# A nanobody against a bacterial SET domain methyltransferase

The target is a bacterial SET domain-containing protein-lysine N-methyltransferase.

Target sequence: MAKNKTRAAKKKKKKKGSSKLYEVRHSPIHGYGVFAQKKIKKGVRVIEYKGERISQAEADARYNDVDNEHAHIVLFAVDDDTVIDGKSKGNDGRYVNHSCDPNCEAVNYDGRIWIYSLRKIEKGEELFYDYSLELDEEFDKEHSHLYACHCGAKNCRGVMLAASD

Starting nanobody, numbered sequentially: QVQLVESGGGLVQAGGSLRLSCGASGTISSISVMGWYRQASGKQRELVASIAGSSDIHYADSVKGRFTISRDNAKNTVYLQMNSLKPEDTAVYYCKAVRPLIGGSSEYWGQGTQVTVSS

This is the structural model for those sequences.
Amino acid sequence: MAKNKTRAAKKKKKKKGSSKLYEVRHSPIHGYGVFAQKKIKKGVRVIEYKGERISQAEADARYNDVDNEHAHIVLFAVDDDTVIDGKSKGNDGRYVNHSCDPNCEAVNYDGRIWIYSLRKIEKGEELFYDYSLELDEEFDKEHSHLYACHCGAKNCRGVMLAASD
Amino acid sequence: QVQLVESGGGLVQAGGSLRLSCGASGTISSISVMGWYRQASGKQRELVASIAGSSDIHYADSVKGRFTISRDNAKNTVYLQMNSLKPEDTAVYYCKAVRPLIGGSSEYWGQGTQVTVSS
Repeated sequence: MAKNKTRAAKKKKKKKGSSKLYEVRHSPIHGYGVFAQKKIKKGVRVIEYKGERISQAEADARYNDVDNEHAHIVLFAVDDDTVIDGKSKGNDGRYVNHSCDPNCEAVNYDGRIWIYSLRKIEKGEELFYDYSLELDEEFDKEHSHLYACHCGAKNCRGVMLAASD
Repeated sequence: QVQLVESGGGLVQAGGSLRLSCGASGTISSISVMGWYRQASGKQRELVASIAGSSDIHYADSVKGRFTISRDNAKNTVYLQMNSLKPEDTAVYYCKAVRPLIGGSSEYWGQGTQVTVSS
């Protein structure tokens, strides 16, 4: 049946869901999120953060709207010249949400951004990494409140900016 | 590549005023923080004033009450109005913009403009 070819059409057992570690669905925290479909061991490469690779200038031009306070959430820094735009030609990596107490880590390996598990993740848990937004030290000191975090973690920093020090 | 270009520097007598402008050659996102740094000869560079959005503003204590930062997002420009200038304000003034990104930031610096306050 054609429905057996889709990952969403099953009664319980997603046939090839056995090869996929995650699925995207609504998150109680914000919009969509990425959730473990099966137990994920520590140190597993779960998903790459994919998207169009553009210059920093082009990223600013695309996402200059004052109302789009989340524009930085879809733009991943790769190096001094390159940003990944997760909204353009991206994959499910763009749905992994931020937490100050994350269970995953995003790692830049040779210009590619891979999301790895930091600990064992049980089936049904949502995946998070620390977005670690940056400002320089002086701007961080004075303006960090504009980057508020509401992730709900017990040790939440209150901001999505990387910890100083 | 976005370039920041400062203008408005120059020589002025103590008690005088100057207005610095920093224009971007392209778009700077409104969520970026923009600011002015200065470096006097033989000294470390220091933050003078910064603005995030249109109204989240910080001033260094040494300039508070004398300098005013403002920002025109439609023109991608930040200004520094400098009043009651003192010889101690003599420095190269640099414009900076920083936009946070996941895993980092985009940063842009200007080339600097000299301000010299004579007694």

Every structure and effect described here is a computed prediction, and none rests on binding measurements.

## CDR1 and CDR3

How does the starting nanobody respond to Ser29Gly + Arg99Tyr + Ile102Phe?

Prediction: The mutant is computed to be unfavorable. Gly29 loses serine's hydrogen bond to the backbone of target Tyr63, and Tyr99 trades a salt bridge with target Asp60 for a hydrogen bond and packing. Phe102 still occupies the hydrophobic pocket around target Ile73, Leu75, Phe76 and Tyr131, so the polar losses may be responsible.

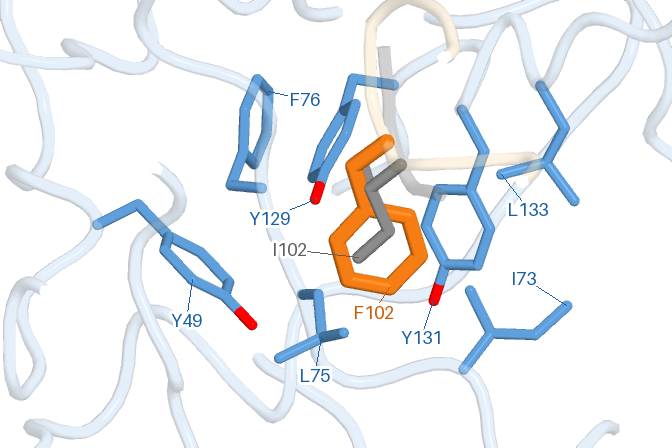
Ile102Phe beside target Ile73, Leu75, Phe76 and Tyr131, with the old side chain gray, the new one orange and target residues blue. Dashes in these pictures mark polar contacts in a single prediction; only those that persist from model to model count as bonds in the text.

What follows from Ile31Arg + Gly35Ile + Pro100Gln?

Prediction: The calculation strongly disfavors this mutant and finds no reliable pose. Originally, Ile31 rests on target His72, and Pro100 on target Leu135 and Tyr147. Polar replacements may suit these surfaces poorly.

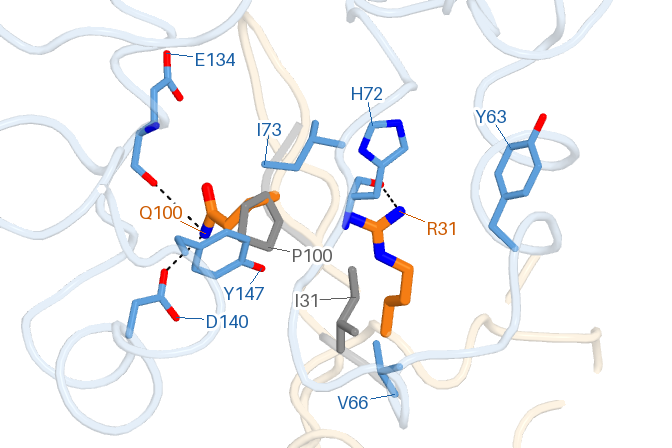
Pro100Gln and Ile31Arg with target His72, Glu134 and Tyr147.

Does Thr27Ser matter?

Prediction: Computed binding is essentially unchanged. Serine keeps contact with target Ala61 and gives up packing on Asp60 and Asn64, perhaps offset by a new hydrogen bond to Asn64.

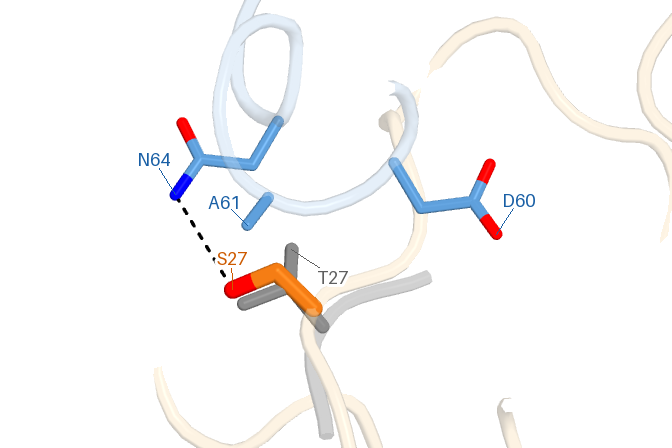
Thr27Ser with target Asp60, Ala61 and Asn64.

## Across the binding loops

What does Ile31Thr + His58Tyr + Arg99Trp + Tyr108Leu do?

Prediction: It is predicted to weaken binding. Target Asp60 loses its salt bridge with Arg99 and its hydrogen bond with Tyr108. Tyr58 lacks histidine's hydrogen bond to target Glu142, and Thr31 leaves target His72. Depriving acidic groups of partners is a plausible cost.

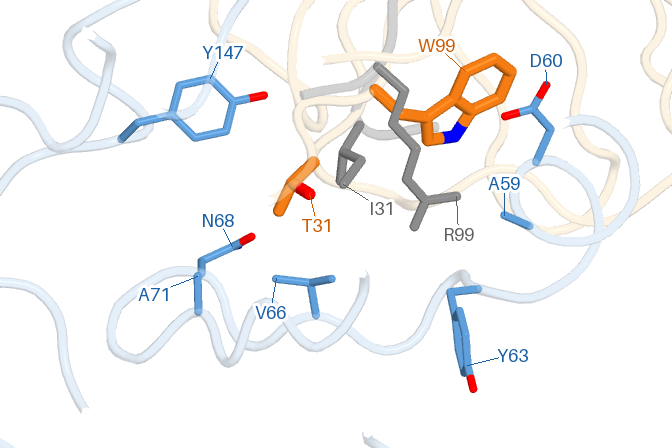
Ile31Thr and Arg99Trp with target Asp60, Tyr63 and Tyr147.

How does Ser29Arg + Ser50Thr + Ile102Val + Glu107Asp fare?

Prediction: It is computed to be very unfavorable. Arg29 bonds to the backbone of target Asp60 and Ala61 instead of Tyr63, Thr50 and Val102 keep the old partners, and Asp107 has no lasting contact. Valine may underfill the pocket, but the contacts do not explain so large a drop.

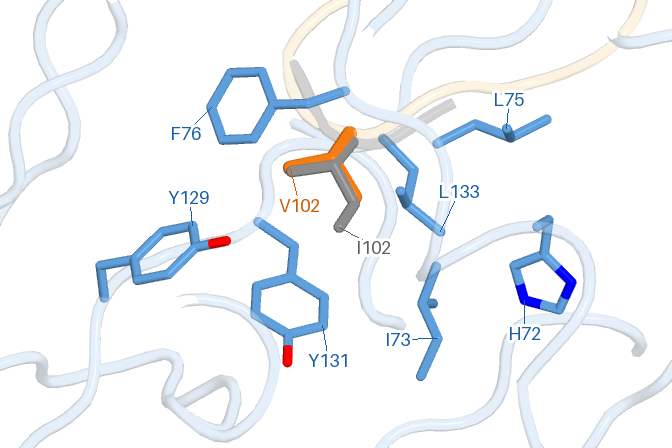
Ile102Val among target Ile73, Leu75, Phe76 and Tyr131.

What is the effect of Thr27Trp + Leu101Tyr + Gly103Gln + Gly104Glu?

Prediction: Binding is predicted to weaken greatly, with no dependable pose. In the running best, Leu101 lies against target Leu75 and Ala77, while the glycines pair with the backbone of target Tyr131 and Glu134. Added bulk could obstruct this close approach.

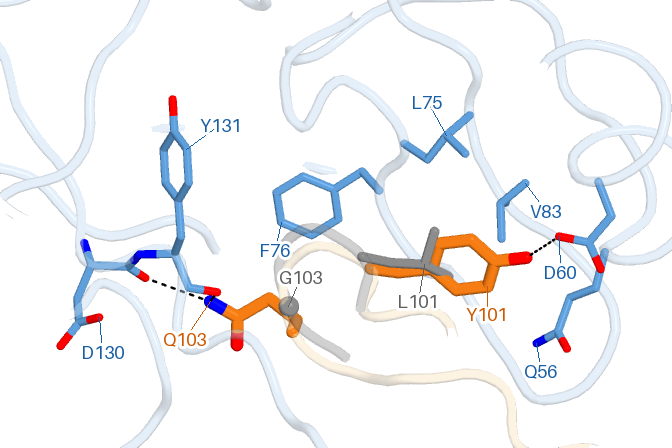
Leu101Tyr and Gly103Gln with target Leu75, Phe76 and Tyr131.

And Met34Trp + Ala52Trp + Pro100Tyr?

Prediction: This mutant is heavily disfavored by the calculation, which cannot place it with confidence. Ala52 normally sits against target His143, and Pro100 against Leu135 and Tyr147. Large rings may not fit there, and Trp34 could disturb the nanobody's core.

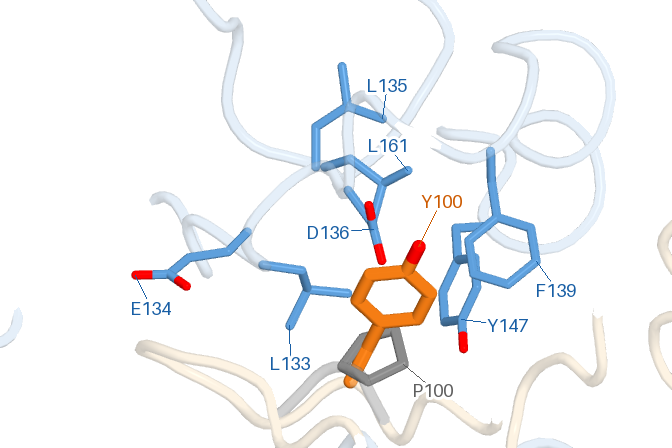
Pro100Tyr with target Leu135, Tyr147 and Leu161.

What happens with Val33Ser + Arg99Asn + Gly103Leu?

Prediction: The mutant is computed to be highly unfavorable, and its pose is uncertain. The mutations remove the valine covering target Leu135, Phe139 and His143, the charge facing target Asp60, and the glycine paired with target Tyr131. Any of these could matter.

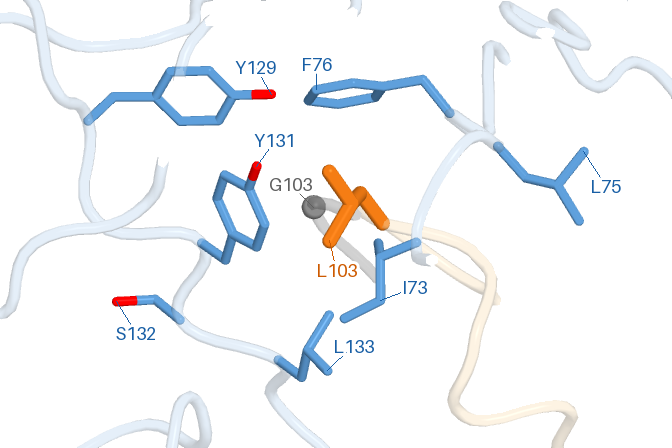
Gly103Leu with target Tyr129, Tyr131 and Ser132.

Where does Ser30Pro + Val98Ile + Arg99Tyr + Gly104Ala lead?

Prediction: It is predicted to weaken binding sharply, and no trustworthy pose emerges. Ser30 had only grazed the target, while Val98 lay on target Leu135 and Phe139. Proline and alanine may restrict the loops' shapes, though the cause is unresolved.

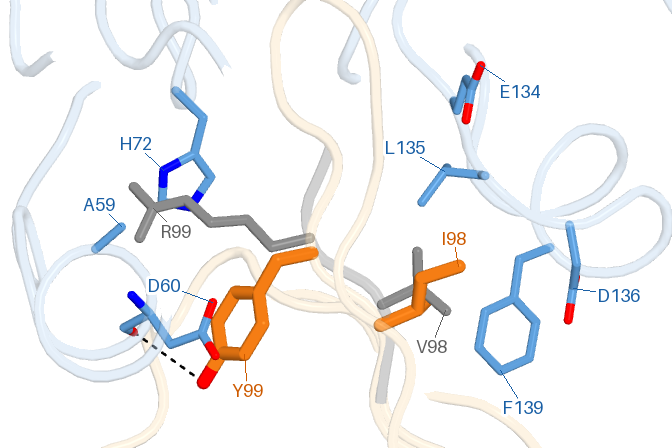
Val98Ile and Arg99Tyr with target Asp60, Leu135 and Phe139.

## Around target Asp136

What results from Ser29His + Ile102Met + Ser105Lys?

Prediction: The calculation favors this mutant, which becomes the running best. Met102 keeps isoleucine's pocket contacts and also reaches target Tyr49, Val74 and Leu133. Lys105 still lies along target Glu134 and adds a salt bridge to Asp136. His29 bonds to the backbone of target Asp60 and Ala61. Flexible pocket filling and charge pairing may both help, but their shares are unknown.

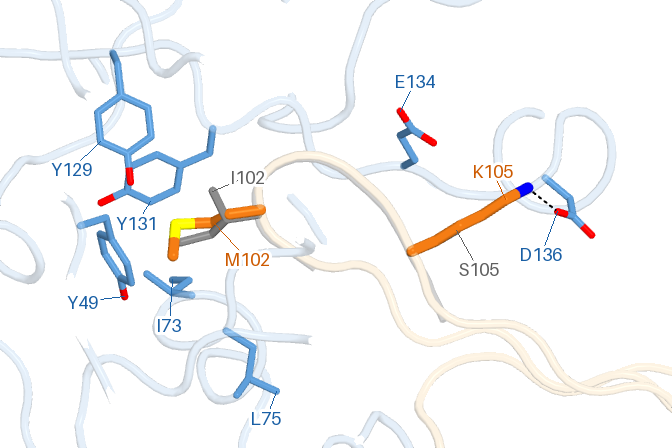
Ile102Met and Ser105Lys with target Tyr49, Tyr131, Glu134 and Asp136.

What does Lys96Arg in CDR3 do to that design?

Prediction: It is predicted to strengthen binding and is carried forward. Like lysine, arginine forms a salt bridge with target Asp136 and touches Phe139. Its broad guanidinium group may pair better with the carboxylate, which also gains a hydrogen bond from binder framework Tyr37.

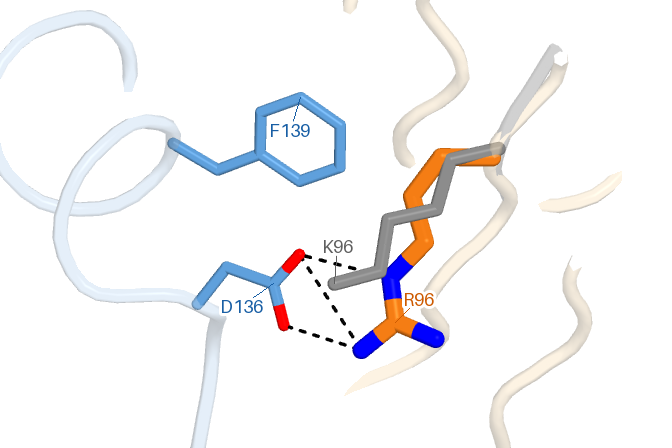
Lys96Arg with target Asp136 and Phe139.

## The flanks of the interface

How does Ser54Arg + Arg99Leu + Ser106Ile + Glu107Asp compare?

Prediction: It is computed to be favorable, and the running best takes all four mutations. In CDR2, Arg54 reaches target Val66 and forms a salt bridge with Asp67. Leu99 gives up salt bridges to target Asp60 and Asp65 and settles against His72. Ile106 stays on target Gln56 without serine's hydrogen bonds, and Asp107 remains near the like-charged target Asp136. The new contacts may outweigh the losses, so Arg99 is evidently replaceable in this combination.

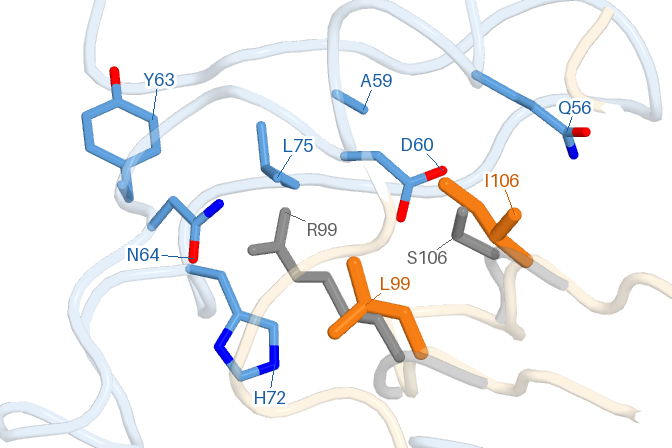
Arg99Leu and Ser106Ile with target Gln56, Asp60 and His72.

What about Lys105Gln alone?

Prediction: The calculation strongly disfavors it and yields no convincing pose. Neutral glutamine cannot reproduce lysine's salt bridge to target Asp136. The charge seems important here, perhaps because binder Asp107 is also nearby, although the starting design had a pose with Ser105.

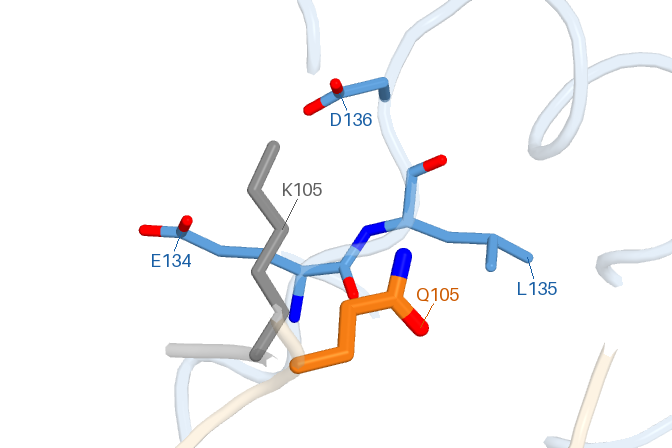
Lys105Gln, laid onto the earlier design's pose, with target Glu134, Leu135 and Asp136.

Does Ser30Thr in CDR1 make a difference?

Prediction: The mutation is computed to be about neutral, and Ser30 stays. Both residues hydrogen-bond to target Asn64 through backbone and side chain, so the extra methyl group appears to add little.

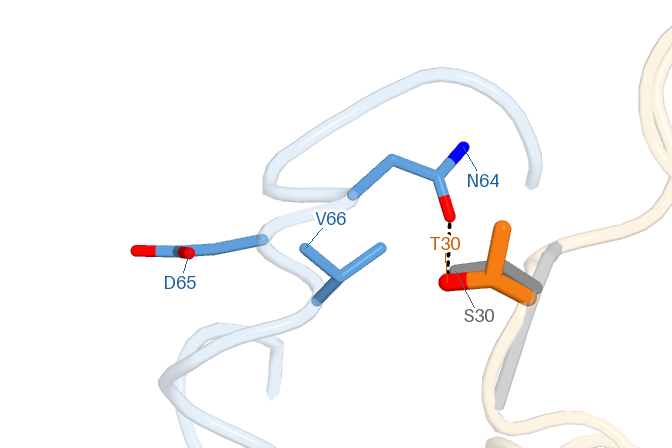
Ser30Thr with target Asn64, Asp65 and Val66.

What comes of Gly35Val + Ala52Val + Ile106Lys?

Prediction: Binding is predicted to weaken substantially. Val35 gains contact with target Phe139, Val52 with Leu146, and Lys106 with Val83 and the backbone of Asp79 and Asp80. However, binder Ser50 and Arg96 lose target Phe139, and Arg54 loses its salt bridge. The added bulk may displace neighbors that already fit.

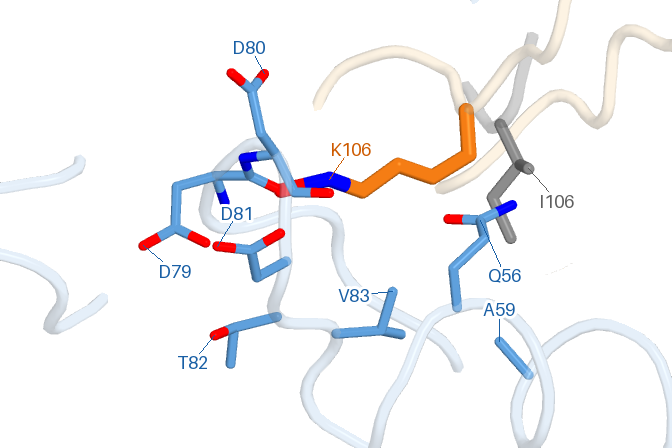
Ile106Lys with target Gln56, Asp79, Asp80 and Val83.

## What this target wants from a binder

The best design carries Ser29His + Ser54Arg + Lys96Arg + Arg99Leu + Ile102Met + Ser105Lys + Ser106Ile + Glu107Asp. It has a confidently modelled interface and is predicted to bind far better than the start.

Final sequence: QVQLVESGGGLVQAGGSLRLSCGASGTIHSISVMGWYRQASGKQRELVASIAGRSDIHYADSVKGRFTISRDNAKNTVYLQMNSLKPEDTAVYYCRAVLPLMGGKIDYWGQGTQVTVSS

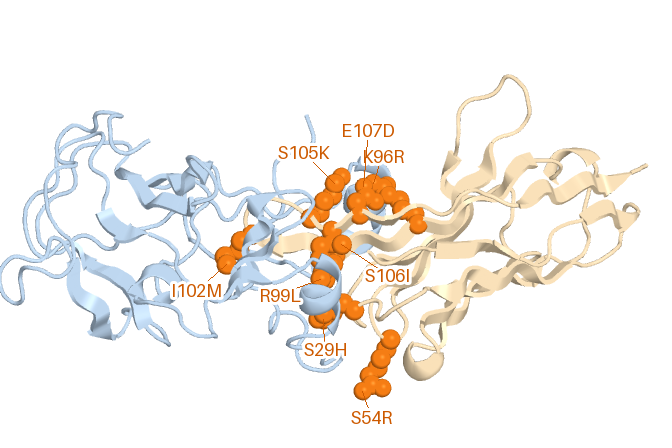
The whole final complex, with the target pale blue, the binder pale orange and side chains that differ from the start as orange spheres.

The predictions favor a CDR3 that places a hydrophobic side chain, methionine in the best design, at 102 in the target pocket around Ile73, Leu75, Phe76 and Tyr131. Binder Pro100 and Leu101 pack alongside, while Gly103 and Gly104 pair with the target backbone. Positive charge at target Asp136 has the clearest support, since single mutations favor arginine over lysine at binder 96 and lysine over glutamine at 105.

Binder Val33 and Val98 supply compact nonpolar cover for target Leu135 and Phe139, and binder Ser50, Asp56 and His58 offer hydrogen bonds to the target's Glu142–His145 stretch. His29, Arg54 and Leu99 suit the target's Asp60–His72 region in the model, though each arrived with other mutations. Binder positions 27 and 30 accept serine or threonine.

The predictions argue against removing the charge at binder 105. They also discourage replacing Pro100, Gly103 or Gly104 and enlarging Gly35 or Ala52, although that evidence comes only from combined mutations.